Mutating a nanobody against H/ACA ribonucleoprotein complex subunit 2

The target is H/ACA ribonucleoprotein complex subunit 2 from Oligohymenophorea.

Target sequence: MSDTEGVQQETQLYVSPIANPIAPAKLEKKILKLTKKQVKTKNIKRGVKEVVKAIRKGATGVCIMAADISPPDVLSHIPVICESKDIPYAFVKSRMELGTAAETKKPTSVVLLTAPENAKTLKKYNSIHEKVKSINPYF

Starting nanobody, numbered sequentially along the chain: EVQLVESGGGLVQPGRSLTLSCAASGSTSSFSVRGWYRQAPGKQRELVAAIFEDNTFYADSVKGRFTISRDNAKNSIYLQMNSLRPEDTALYYCARLDLDSDLKLYWGQGTQVTVSS

A model of the two together, with the target as the first chain:
């Protein structure tokens, strides 16, 4: 579906039914920028196995998922896990864009951004954490 | 090593109710997400409801009509389906995602729900 030529609106090409909340465009850009910074500081977990393992071990943070995932699988359970562990989460539109920001060569469906130690980056992280929490209807 | 057995499916008229049950046996982890999926002919399998610890999730299409519940003493989950509609017709699967053992996902064989006038 993501390769279909008949696209009427770019932002609605394909969106998973579980993708709620979807970050507004301005917040999405900030999320992707922070993700790229936190790769360099190693304050990121990438992929379903690493994210779930970190949460099991008590990690906190903000969880970012891709809205264009198909089909439903283990990723469809991430929202309920996050809700149970008080981890705010939101969706960005594209697993390709999330993968680029996370500096992988593969589409990336989920990352967990953890609190960085650098004071300037931490300020940006806290701002995004609060904004993700505010747009999420569970939180 | 985990087996899931669904029951409670059947043929019902629109507007009626059904309760699905799923009993788990074997080496189950207490740190697991349990849920119900459904797959209609020609469609992708979709998550219907999930429960983890004290939190529940519902697909928008079933919110307010379906309720997931659990009985940990019986190692079971249930799906109460009220106000059934023809579009709820599907093969319903119980699923268990073990968060302790490399995200092993267990599936039942499914129970058919058919809503038809």
């Amino acid at each position: 579906m993501s390769d279909t030529e008949g696209v009427q609106q770019e932002t609605q090409l394909y969106v998973s039914p579980i993708a709620n909340p979807i970050a507004p465009a301005k917040l999405e850009k900030k999320i992707l920028k922070l993700t790229k910074k936190q790769v360099k500081t190693k304050n990121i977990k990438r992929g379903v196995k690493e994210v779930v393992k970190a949460i099991r071990k008590g990690a906190t943070g903000v969880c970012i998922m891709a809205a264009d995932i198909s089909p439903p699988d283990v990723l469809s359970h991430i929202p309920v896990i996050c809700e149970s562990k008080d981890i705010p989460y939101a969706f960005v539109k594209s697993r390709m864009e999330l993968g680029t920001a996370a500096e992988t060569k593969k589409p990336t469906s989920v990352v967990l951004l953890t609190a960085p130690e650098n004071a300037k980056t931490l300020k940006k992280y806290n701002s995004i954490h609060e904004k993700v929490k505010s747009i999420n209807p569970y939180f | 090593e985990v087996q899931l057995v669904e029951s409670g499916g059947g043929l019902v008229q629109p507007g009626r109710s059904l309760t699905l049950s799923c009993a788990a046996s074997g080496s189950t982890s207490s740190f697991s997400v349990r849920g119900w999926y459904r797959q209609a002919p020609g469609k992708q399998r979709e998550l219907v409801a999930a429960i983890f610890e004290d939190n529940t999730f519902y697909a928008d299409s079933v919110k307010g009509r379906f309720t997931i519940s659990r009985d940990n003493a019986k190692n079971s989950i249930y799906l109460q389906m009220n106000s059934l509609r023809p579009e709820d017709t599907a093969l319903y699967y119980c699923a268990r995602l073990d968060l302790d053992s490399d995200l092993k996902l267990y599936w039942g064989q499914g129970t058919q729900v058919t809503v038809s006038s």

All structures and binding effects here are computed estimates that await confirmation by experiment.

Round 1 mutates the binder's Phe52 to Tyr and Leu97 to Lys, which weakens predicted affinity. In the parent sequence, Phe52 in CDR2 rests against target Val80, Ile81, Ser84 and Lys85, and Leu97 in CDR3 against target Val74 and His77. The variant cannot be placed reliably. Both mutations bring polar groups to partly nonpolar surfaces, so either could be responsible.

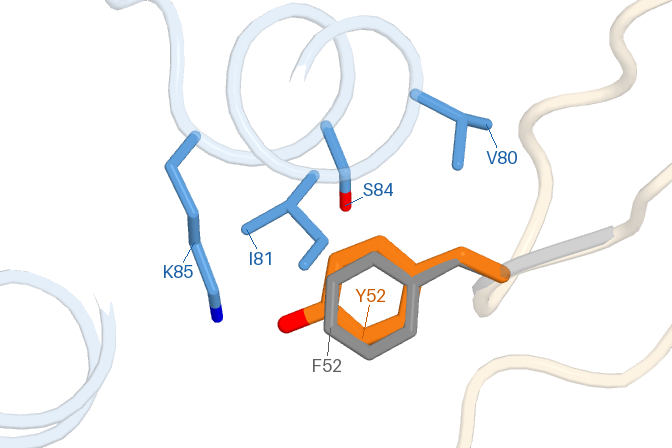
Phe52 to Tyr, overlaid on the parent pose, with the old side chain gray, the new one orange, and target Val80, Ile81, Ser84 and Lys85 blue. In every panel, a dashed line is a polar contact in that particular model; the discussion ignores those that don't recur across predictions.

Round 2 changes Glu53 to Tyr and Leu97 to Met. Once these are made, the nanobody is predicted to bind far more loosely. Glu53 in CDR2 forms a hydrogen bond to target Ser84 and a salt bridge to Lys85. No dependable pose emerges, but tyrosine cannot keep the charge pair, a plausible cost to which methionine may add.

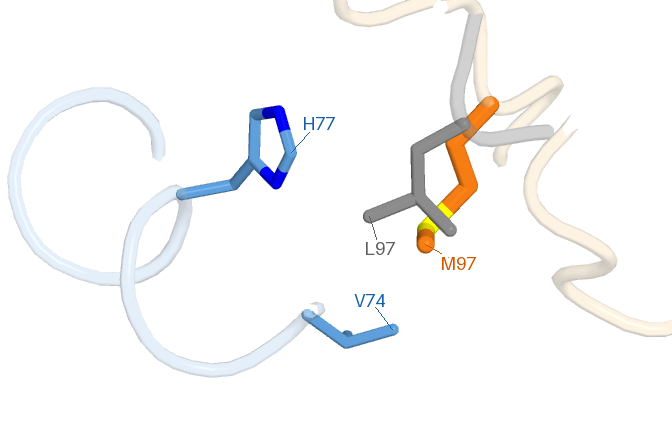
Leu97 to Met, overlaid on the parent pose beside target Val74 and His77.

In round 3, Leu97 to Trp with Asp102 to Glu is expected to favor complex formation. Tryptophan gives up leucine's contact with target Val74 but both lies against His77 and hydrogen bonds to it, while framework Tyr37 shifts its packing from target His77 to Ser76. Asp102 in CDR3 only grazes target Lys49 and Glu102 has no lasting partner, so tryptophan seems the likelier contributor, though it is not tested alone. Both mutations enter the parent sequence.

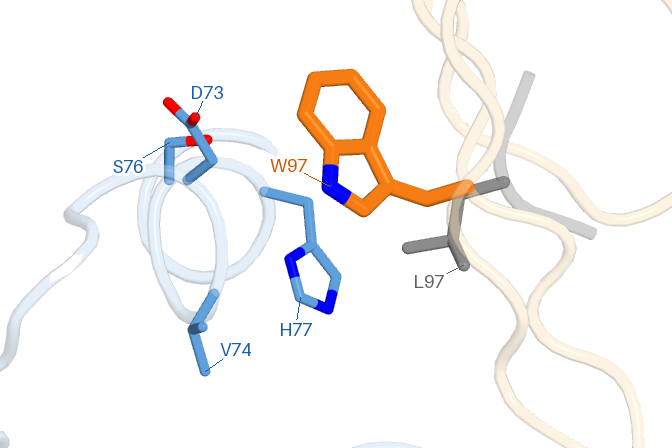
Leu97 to Trp beside target Asp73, Val74, Ser76 and His77.

Round 4 combines Phe31 to Ile, Trp97 to Leu and Glu102 to Asp. Compared with the parent sequence, the variant ranks about equally for predicted binding. Leu97 and binder Tyr37 recover their earlier contacts around target His77. In CDR1, Phe31 leans on target Arg56, which Ile31 scarcely reaches. Isoleucine may offset the two reversions, but the contacts do not show how. The parent sequence stands.

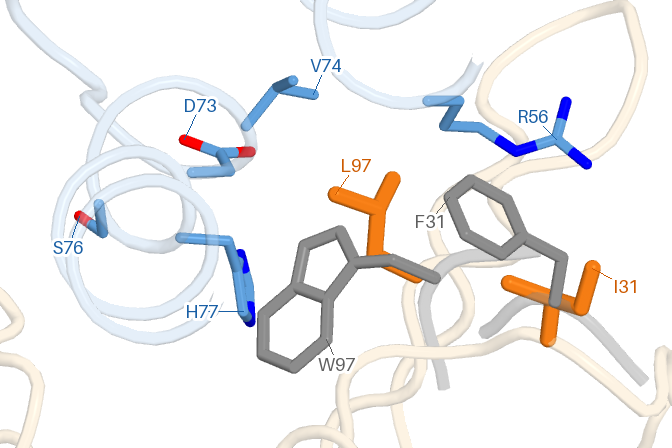
Trp97 to Leu and Phe31 to Ile with target Arg56, Val74 and His77.

Round 5 introduces Phe31 to Leu, Phe52 to Val and Leu103 to Phe, after which the target is predicted to be bound far worse. The parent's Leu103, in CDR3, fits against target Val48, Lys49 and Val52. Phenylalanine might crowd that helix, and Val52 of the binder might fall short of target Ile81 and Ser84, but the pose is uncertain and the three effects are inseparable.

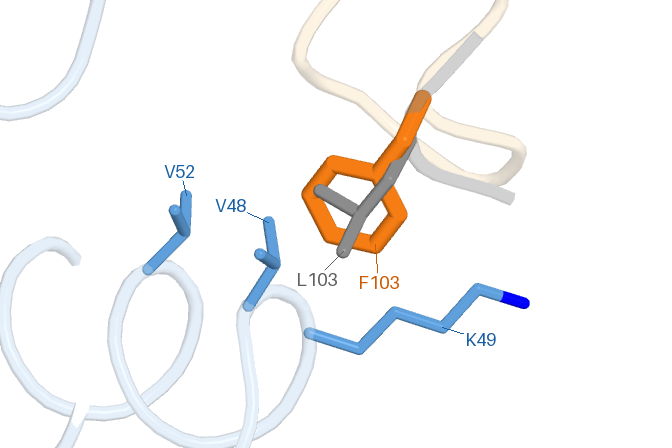
Leu103 to Phe beside target Val48, Lys49 and Val52.

Round 6 pairs Trp97 to Leu with Leu103 to Ile, and computed affinity is diminished. Leu97 regains target Val74 but cannot hydrogen bond to His77, although binder Tyr37 now does. Ile103 keeps target Val48 and Lys49 while losing Val52, and a salt bridge from framework Arg45 to target Asp73 disappears. The cost may be spread among these losses.

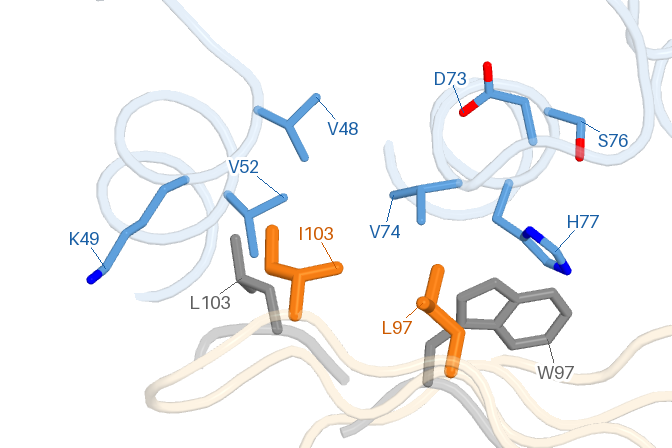
Leu103 to Ile and Trp97 to Leu with target Val48, Lys49, Val52, Val74 and His77.

Round 7 mutates Arg34 to Lys and Trp97 to Leu, which lowers modelled affinity. Arg34 in CDR1 has no stable contact with the target, so any effect there is probably indirect. Removing tryptophan's hydrogen bond to target His77 is a simpler explanation, though there is no trustworthy pose to confirm it.

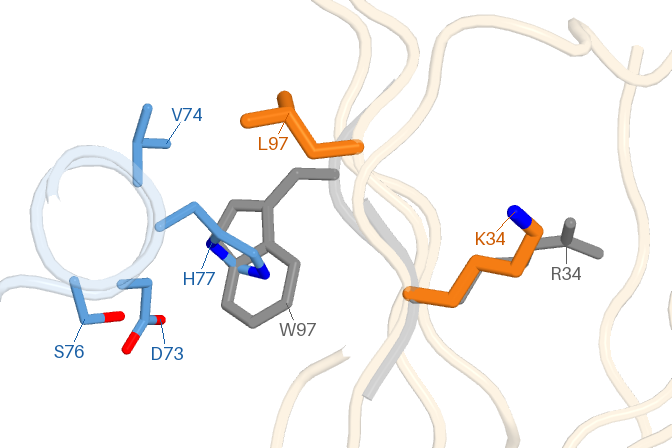
Trp97 to Leu and Arg34 to Lys with target Asp73, Val74, Ser76 and His77.

Round 8 changes only Phe52 to Arg. With this in place, the nanobody is expected to bind much more loosely. The parent's ring covers target Ile81, Ser84 and Lys85, whereas the variant finds no convincing pose. A flexible cation presumably makes a poor cover for the target's Ile81 and may be repelled by its Lys85.

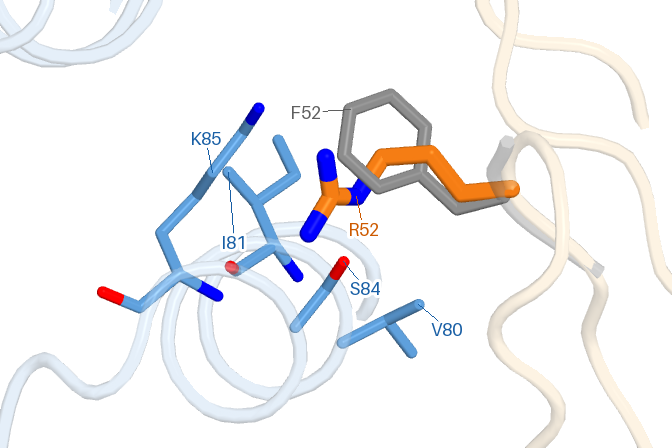
Phe52 to Arg, overlaid on the parent pose beside target Val80, Ile81, Ser84 and Lys85.

In round 9, Phe52 to Asp with Trp97 to Ser is predicted to strongly disfavor complex formation. Small polar groups replace the rings that meet target Ile81 and His77, and the binding geometry becomes uncertain. Any attraction between aspartate and target Lys85 apparently fails to repay the lost packing.

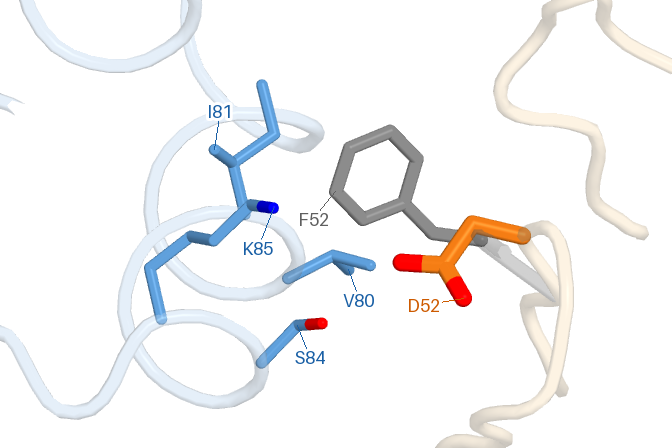
Phe52 to Asp, overlaid on the parent pose beside target Val80, Ile81, Ser84 and Lys85.

Round 10 combines Leu99 to Trp and Asp100 to Trp. Against the parent sequence, the variant ranks far lower for predicted binding. In CDR3, Leu99 spans target Val52 and Ile81, on separate helices, while Asp100 pairs with target Arg56. The new pose is unresolved, but that salt bridge cannot survive, and adjacent indole rings may be too bulky here.

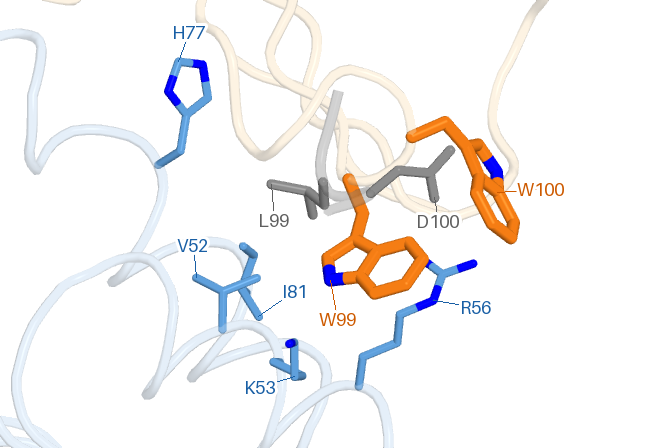
Leu99 to Trp and Asp100 to Trp with target Val52, Arg56 and Ile81.

Round 11 introduces Phe31 to Ile, Phe57 to Lys and Leu103 to Ile, after which the target is predicted to be bound far better. Phe57 in CDR2 touches target Val80 and Glu83. Lysine keeps both contacts, reaches target Pro79, and adds a salt bridge to Glu83 and a hydrogen bond to Tyr89. Its aliphatic stem seems to replace the ring while its charged tip serves the polar neighbors. Ile31 only brushes target Arg56, and Ile103 loses target Val48. The contacts thus point to lysine, although no variant isolates it. All three mutations join the parent sequence.

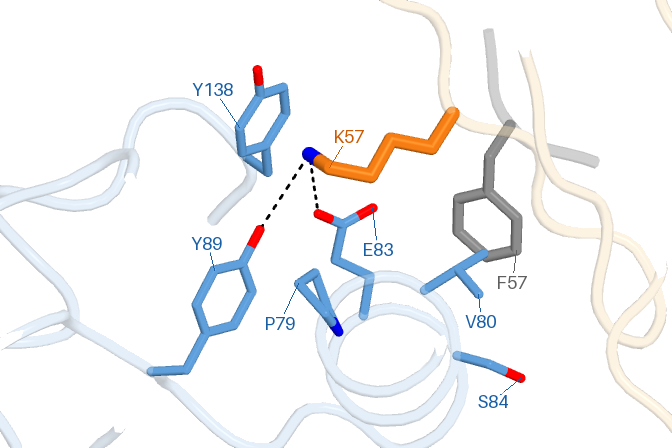
Phe57 to Lys beside target Pro79, Val80, Glu83 and Tyr89.

Round 12 changes Ala50 to Gly, and computed affinity falls below that of the parent sequence. Either residue at this CDR2 position makes only marginal contact with target Val80. However, binder Phe52 loses target Val80 and binder Leu99 loses target Ile81, suggesting that the methyl group helps hold other side chains in place.

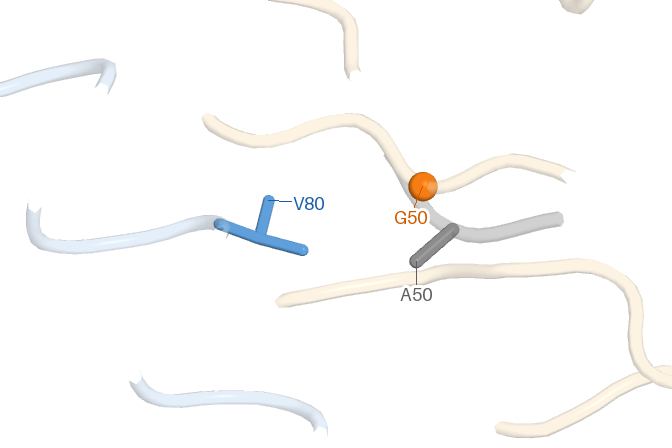
Ala50 to Gly beside target Val80.

Round 13 mutates Val33 to Gln, which greatly weakens predicted affinity. This CDR1 valine nestles against target His77, Val80 and Ile81. Glutamine gains a hydrogen bond to the His77 backbone but loses Ile81, and binder Phe52 and Leu99 lose target Val80 and Val52, respectively. The new bond appears poor compensation for disturbing a hydrophobic cluster.

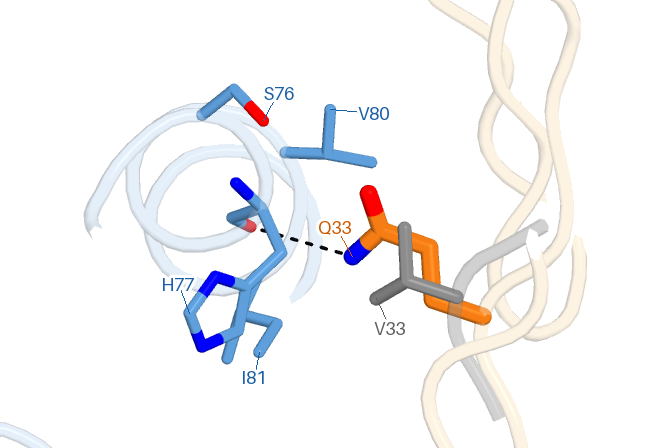
Val33 to Gln beside target Ser76, His77, Val80 and Ile81.

Round 14 pairs Asn55 to Gly with Trp97 to Leu. Once both are made, the nanobody is modelled as binding far more loosely. The parent's Asn55, in CDR2, touches and hydrogen bonds to target Ser84, as Trp97 does with target His77. Both hydrogen-bonding side chains are removed, and glycine may loosen the loop, but no reliable structure is available to apportion the loss.

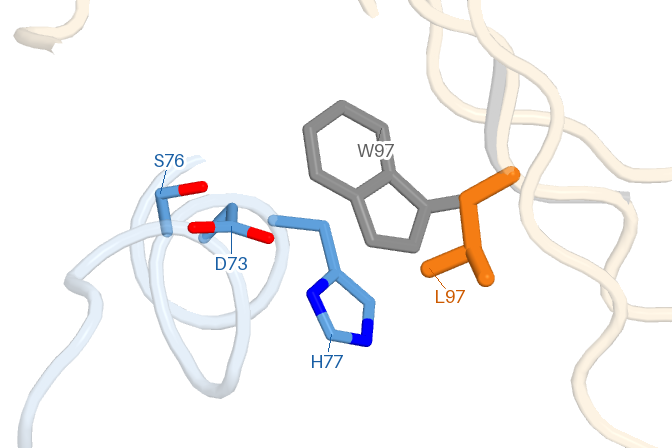
Trp97 to Leu, overlaid on the parent pose beside target Asp73, Ser76 and His77.

In round 15, Asn55 to Tyr is expected to favor complex formation. Where asparagine meets only target Ser84, tyrosine lies across Val80, Glu83 and Ser84 and hydrogen bonds to Glu83. Elsewhere, binder Ile103 gains target Val48 and His77, while binder Glu53 loses its hydrogen bond to target Ser84. Broader coverage of the helix probably outweighs such losses, and the mutation is kept.

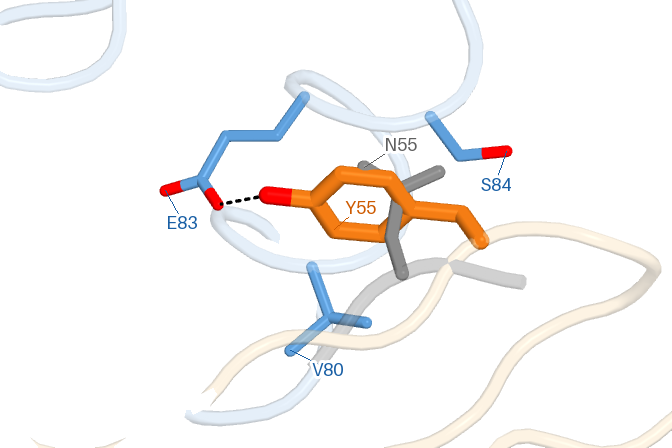
Asn55 to Tyr beside target Val80, Glu83 and Ser84.

The best design overall carries Ile31, Tyr55, Lys57, Trp97, Glu102 and Ile103. Its interface is confidently modelled, and its predicted binding is far better than that of the starting nanobody.

Final sequence: EVQLVESGGGLVQPGRSLTLSCAASGSTSSISVRGWYRQAPGKQRELVAAIFEDYTKYADSVKGRFTISRDNAKNSIYLQMNSLRPEDTALYYCARWDLDSEIKLYWGQGTQVTVSS

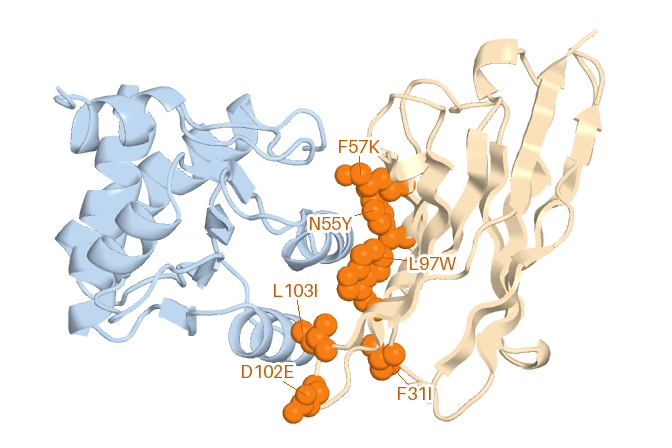
The final complex, with the target pale blue, the binder pale orange, and side chains that differ from the start as orange spheres.

The predictions favor a binder that covers the target helix from Asp73 to Lys85 with a nonpolar center and a chemically matched rim. Around target Val80 and Ile81, they favor compact Val33, the methyl of Ala50, aromatic Phe52 and aliphatic Leu99. Rings that also hydrogen bond suit the flanks, with Tyr55 at target Glu83 and Trp97 at target His77 and Asp73, although leucine at 97 keeps pace in one combination. An aliphatic residue at binder position 103 suits target Val48 and Val52.

At the rim, the final model pairs binder Glu53 with target Lys85, binder Lys57 with target Glu83, and binder Glu102 with target Lys49. Single mutations argue against glutamine at binder position 33, glycine at 50 and arginine at 52. More tentatively, since the mutations come in combinations, the predictions discourage other replacements of Phe52, loss of the charge at 53, glycine at 55, and large aromatic side chains at 99, 100 and 103.